The target is the ribosomal protein L11 methylase PrmA.

Target sequence: MNTTETINWKTFKEKLLQNPELDLQFQYAENKRVDASYHITEIKQAPITSVDCGGVLNKWTEIIVQLWEPENQQQLRAMKVKKALSIIDIVEKVLPLDNAATVKIEFGNSAFDTRQMFPNEIIIDGEDLIIDLRPDAVQCKAIDRGGSCGTTASGEECCAPAEKPKIELKNLAATSCCTPGSGCC

Starting minibinder: GEFSLSEEEKEEIFEELERIFEEFDLFFDAFIYPRGDAVYIDIYPLREDELSPRERRELRAELRAFFRRARRRYGPRIRLRLPNSEIEFN

Every structure and effect described here comes from a computer prediction of the interface, and none is confirmed by experiment.

## Mutant 1: K10H/E11H/E18Q

We begin in the binder's first helix with K10H/E11H/E18Q, which is predicted to be very damaging. In the starting design, Glu11 rests against the target's Leu76 and hydrogen-bonds to its backbone, Lys10 grazes the target loop from Asn72 to Gln74, and Glu18 has no lasting partner. The mutant cannot be placed reliably on the target. Losing Glu11's contacts is a plausible cause, but the edits come together, so we cannot single one out. We keep the starting design.

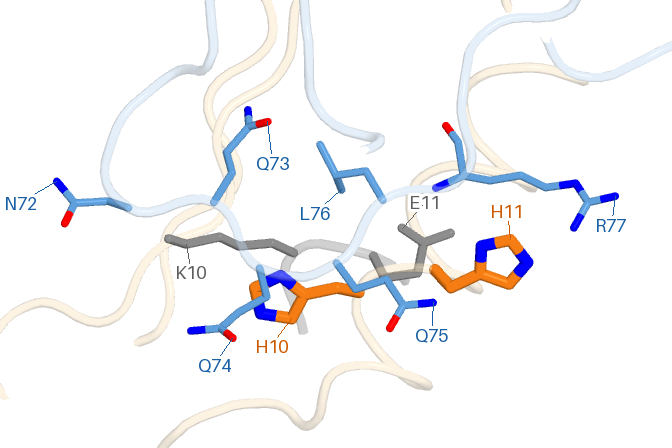
K10H and E11H beside target residues Asn72 to Arg77, with old side chains in gray, new ones in orange and the target's residues in blue. Here and below, any dashes link polar atoms that lie close in one sampled model; only those that persist from model to model count as bonds in the text.

## Mutant 2: I32L

Next comes I32L, in the binder's first strand, and it is predicted to be tolerated, with no real gain. Ile32 only brushes the target's Asn72 and Gln74, and leucine brushes Asn72 and Gln73 instead. Such light contact probably does little to distinguish these similar side chains. The edit is not kept.

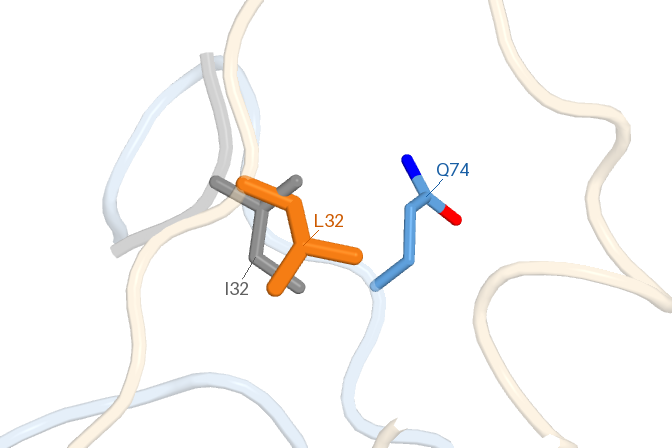
I32L next to the target's Gln74.

## Mutant 3: L46D

In a binder loop, L46D is expected to reduce affinity sharply. Leu46 lies against Ile90 on a target helix, and with aspartate there, no dependable binding arrangement emerges. The likely trouble is that a short, charged side chain, which prefers water, makes a poor partner for isoleucine. Leucine stays.

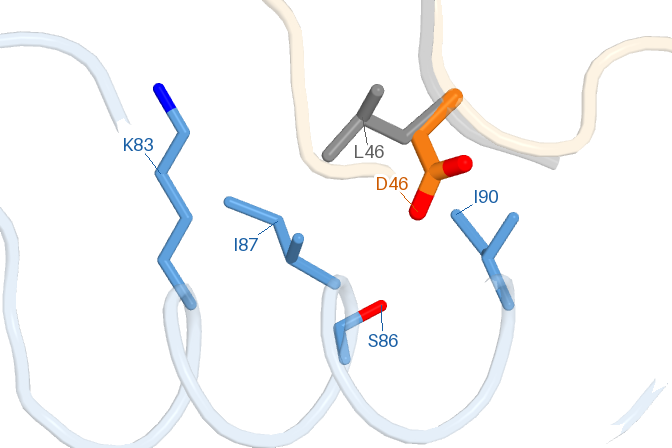
L46D, laid onto the earlier design's pose, with the target's Lys83, Ser86, Ile87 and Ile90.

## Mutant 4: E11F

Back in the first helix, E11F is predicted to boost binding. Glutamate touches only the target's Leu76. Phenylalanine gives up the hydrogen bond to that residue's backbone, but lies along Gln73, Gln74, Gln75 and Leu76. Elsewhere, the binder's Ala30 gains a backbone hydrogen bond to the target's Gln74.

Why might a ring suit such a polar loop? Glutamine has a hydrocarbon stem and a flat amide, both useful for packing, and the broader contact may outweigh the lost bond. This becomes the best design so far.

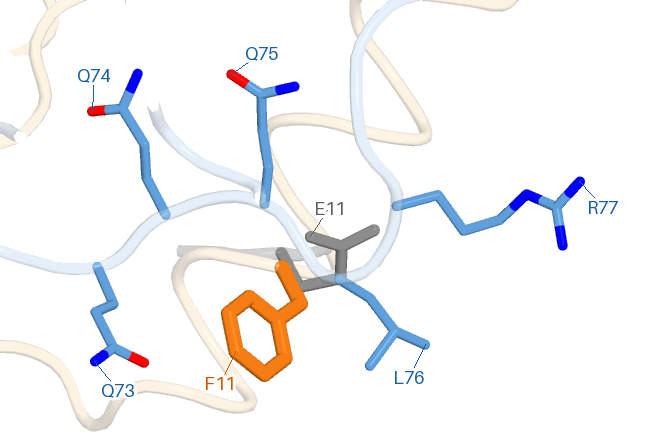
E11F with the target's Gln73, Gln74, Gln75, Leu76 and Arg77.

## Mutant 5: A30S

Adding A30S in the first strand is predicted to be helpful. The binder's residue 30 keeps its backbone hydrogen bond to the target's Gln74, and the new hydroxyl bonds to that glutamine as well. Serine offers this polar contact for very little extra bulk, which probably explains the gain. We carry it forward with Phe11.

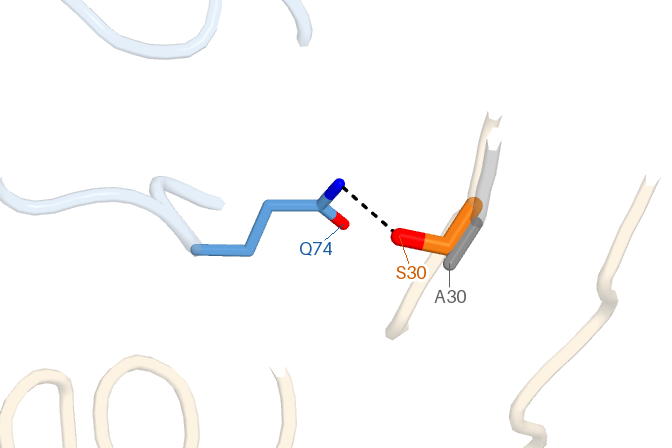
A30S beside the target's Gln74.

## Mutant 6: S30V

At the same position, S30V is predicted to bind worse than the best design so far. Valine preserves the backbone bond to the target's Gln74 but has no hydroxyl to offer it. The binder's Asp29 picks up packing against the target's His39, apparently too little to compensate. This supports the idea that the hydroxyl is useful here, and we keep serine.

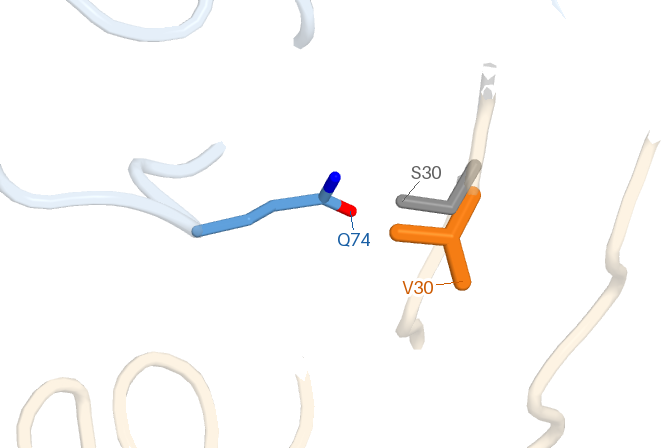
S30V beside the target's Gln74.

## Mutant 7: E7L/F11D/R47K

Now consider E7L/F11D/R47K, a combination predicted to be advantageous. In the binder's helix, Glu7 scarcely reaches the target's Gln73, whereas Leu7 covers the stretch from Gln73 to Leu76. Asp11 covers less than phenylalanine, just Gln75 and Leu76, but restores the hydrogen bond to Leu76's backbone. In the binder's loop, Lys47 behaves like the arginine it replaces: it lies against the target's Asp89 and Ile90, forms a salt bridge with Asp89, and sits near the similarly charged Lys93.

Other contacts shift too. The binder's Lys10 trades packing against the target's Gln74 for a hydrogen bond to the backbone of Gln73, Leu46 now reaches the target's Lys83, and Ser30 loses its bonds to Gln74. Perhaps leucine takes over the packing while aspartate supplies the polar bond, though no edit is tested alone. All three enter the best design so far.

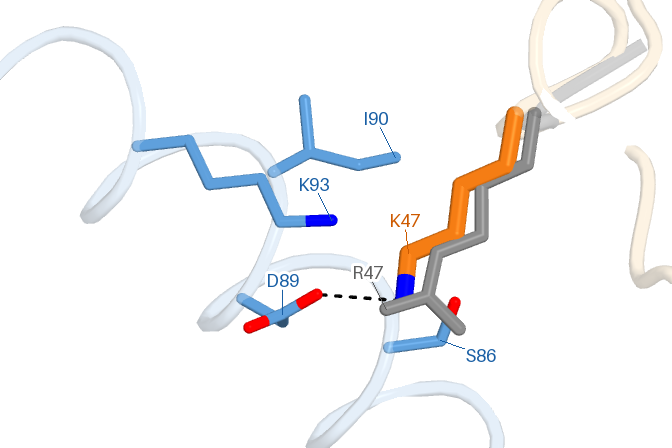
R47K with the target's Ser86, Asp89, Ile90 and Lys93.

## Mutant 8: S30A/F31H/E50D

Together, S30A/F31H/E50D are predicted to diminish binding greatly. The binder's Phe31 sits against the target's Pro70 and Gln74, while histidine only skims Gln74. The binder's Glu50 forms a salt bridge with the target's Lys93, which the shorter aspartate fails to hold, and Leu46 loses touch with the target's Lys83. Residue 30 makes only glancing contact either way. That points toward positions 31 and 50, although we cannot divide the blame. We discard the set.

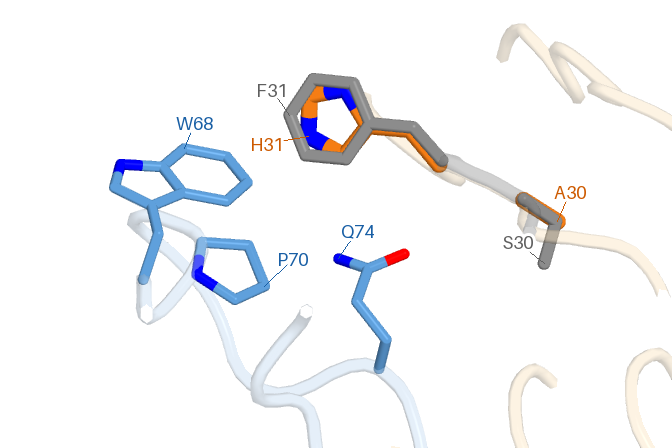
F31H and S30A with the target's Trp68, Pro70 and Gln74.

## Mutant 9: E15M/D37G/I43V

The edits E15M/D37G/I43V are predicted to be harmless, leaving binding about the same. They fall in the binder's first helix, a loop and the second strand, respectively. None has a persistent contact with the target before or after, which fits the result, and none is carried forward.

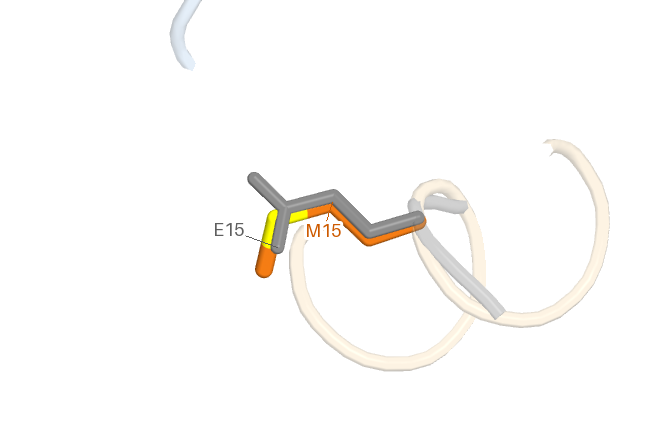
E15M, with no target residue near enough to be drawn.

## Mutant 10: L7Y/F14Q/F27V

With L7Y/F14Q/F27V, the design is predicted to bind far worse. Before the edits, the binder's Leu7 lines the target's glutamine-rich loop, Phe14 meets Gln75 in that loop, and Phe27 leans on Lys82, Lys83 and Ser86 of the target helix. Afterward, the binder's placement is too uncertain for us to read contacts. Disturbing packing on both surfaces at once may be more than the interface can absorb. The best design so far stands.

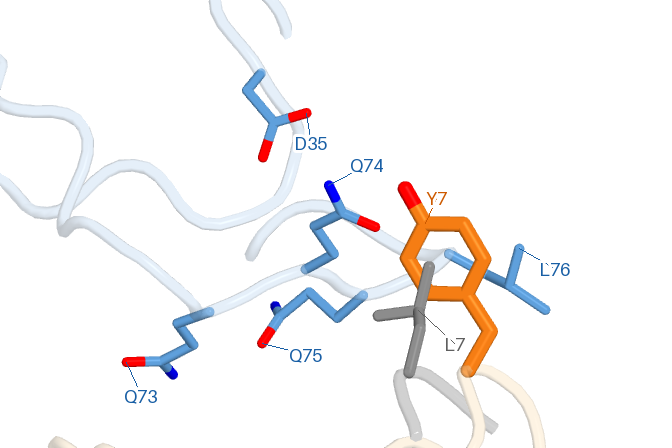
L7Y with the target's Asp35 and Gln73 to Leu76.

## Mutant 11: E23Q

Removing a charge from the first helix with E23Q is expected to leave affinity essentially unchanged. Neither glutamate nor glutamine engages the target consistently from here, so the charge seems to matter little. We leave Glu23 in the binder.

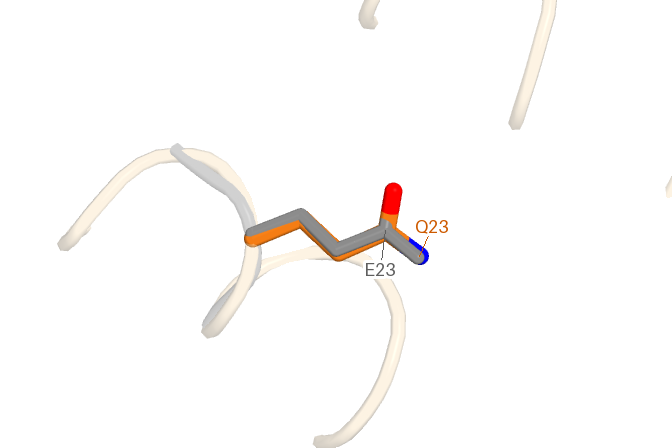
E23Q, with no target residue close enough to appear.

## Mutant 12: L26Q

The loop edit L26Q is predicted to be very harmful. Neither side chain has a stable contact with the target, so direct contacts do not explain this. We do see changes elsewhere: the binder's Leu7 and Lys10 lose contacts with the target's Gln73, and Asp11 with the target's Gln75. Meanwhile, the binder's Glu15 and Glu22 gain salt bridges to the target's Arg77 and Lys82, and Phe31 meets Gln73. Leucine may help hold the binder's own shape, but that is an inference. We retain it.

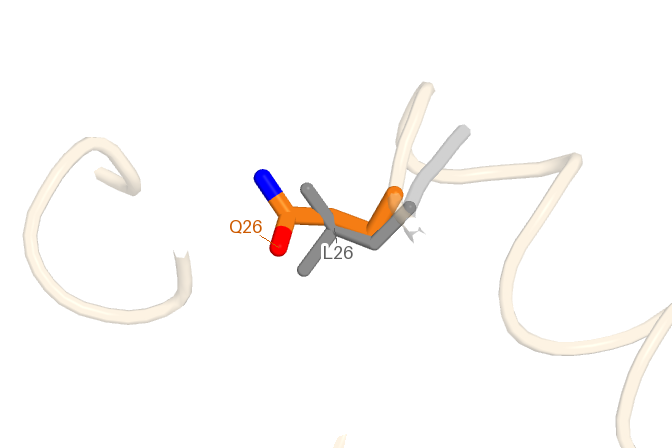
L26Q, with no target residue within drawing range.

## Mutant 13: L46Q

Returning to position 46, we find that L46Q is expected to reduce affinity. The binder's leucine nestles against the target's Lys83, Ile87 and Ile90. Glutamine keeps only Ile90 of these and adds a hydrogen bond to the target's Ser86, while the neighboring Lys47 loses packing against the target's Asp89. As with aspartate earlier, a polar side chain seems a poor fit for this largely hydrophobic patch, even when it finds a hydrogen bond. Leu46 remains.

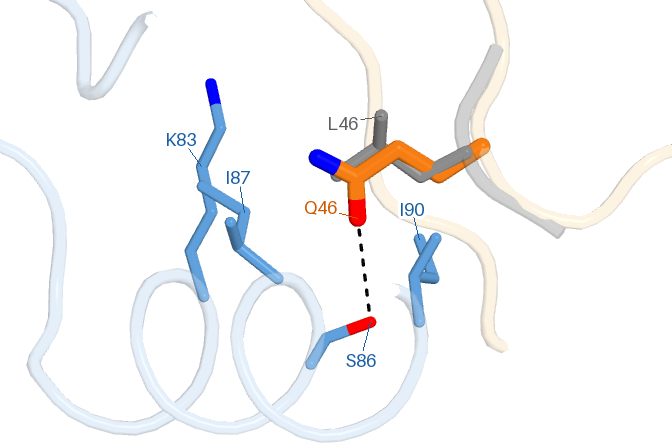
L46Q with the target's Lys83, Ser86, Ile87 and Ile90.

## Mutant 14: I32L

Here I32L appears again, now on the best design so far, and it is predicted to be neutral. Both residues hydrogen-bond to the target's Gln74 through their backbone, which is presumably why the swap matters so little. The binder's Lys10 gains packing against Gln74 without evident benefit. We stay with isoleucine.

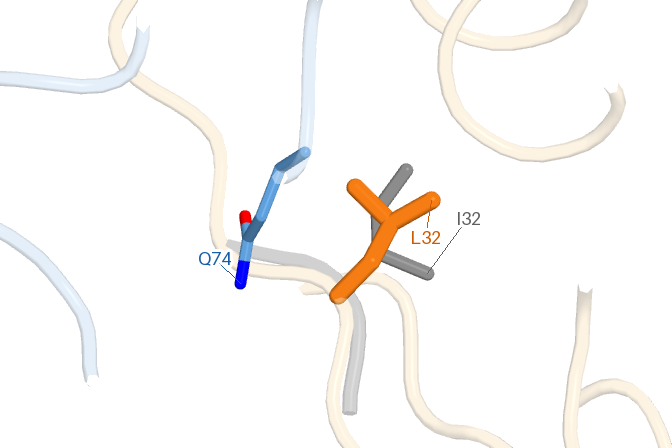
I32L and the target's Gln74.

## Mutant 15: L7R/F14Y/F27V

The set L7R/F14Y/F27V is predicted to be severely damaging. Where the binder's Leu7 packs along the target's Gln73 to Leu76, arginine packs only against the ends of that stretch. It adds a salt bridge to the target's Asp35 and hydrogen bonds to Gln73 and the backbones of Gln74 and Gln75. Tyr14 keeps phenylalanine's contact with the target's Gln75. On the target helix, Val27 holds Lys83 but loses Lys82 and Ser86, and the binder's Leu46 slips off Lys83.

The binder's Glu15 and Glu22 also gain salt bridges, so notice that added polar contacts need not mean a better design. F27V is a suspect, since it also appears in mutant 10, but positions 7 and 14 change both times. These edits are dropped.

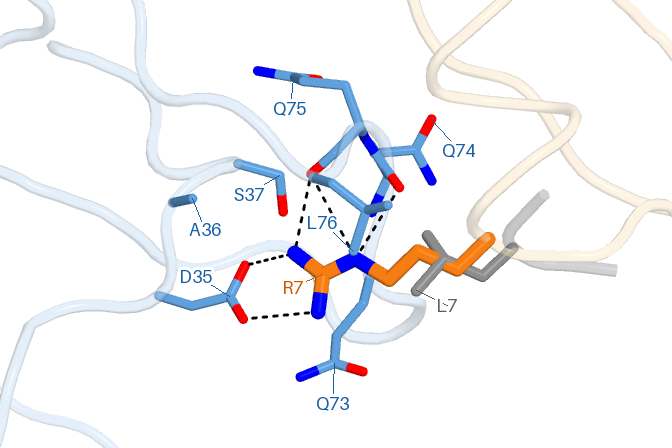
L7R with the target's Asp35, Ala36, Ser37 and Gln73 to Leu76.

## The final design

The best design overall is mutant 7, which carries E7L/E11D/A30S/R47K relative to the start. It is predicted to bind far better than the starting design, and its interface is modelled with confidence.

Final sequence: GEFSLSLEEKDEIFEELERIFEEFDLFFDSFIYPRGDAVYIDIYPLKEDELSPRERRELRAELRAFFRRARRRYGPRIRLRLPNSEIEFN

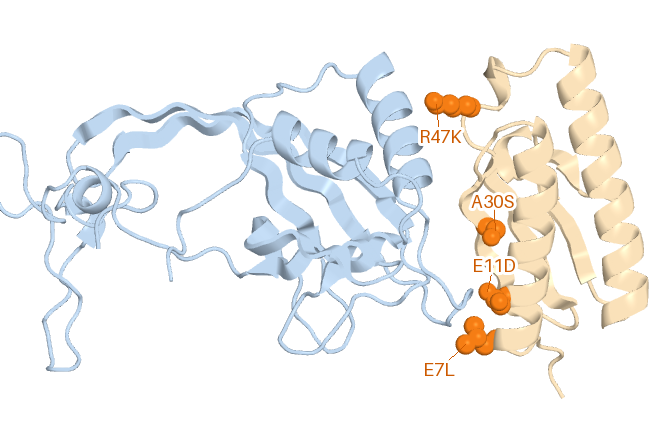
The whole final complex, with the target in pale blue, the binder in pale orange and the side chains that differ from the start as orange spheres.

So what does PrmA want from a binder? Along its loop from Gln73 to Leu76, the predictions favor broad packing by a hydrophobic side chain: phenylalanine at binder position 11 or, in the best combination, leucine at 7 with aspartate at 11 bonding to the target backbone. The binder's Phe14 and Phe31 add aromatic packing nearby. Position 32 bonds through its backbone and accepts isoleucine or leucine. Serine is favored at 30 while it reaches the target's Gln74, though its value in the final design is not isolated.

On the target helix, the predictions favor leucine at binder position 46, facing Ile87 and Ile90. The best model also keeps the binder's large Phe27 there, with salt bridges from the binder's Asp29, Lys47 and Glu50 to the target's Lys83, Asp89 and Lys93, respectively.

The predictions argue against polar replacements for the binder's Leu46, and for Leu26 even though it has no lasting target contact. More tentatively, because those edits come in groups, they favor keeping the binder's Phe27, Phe31 and Glu50 over smaller substitutes.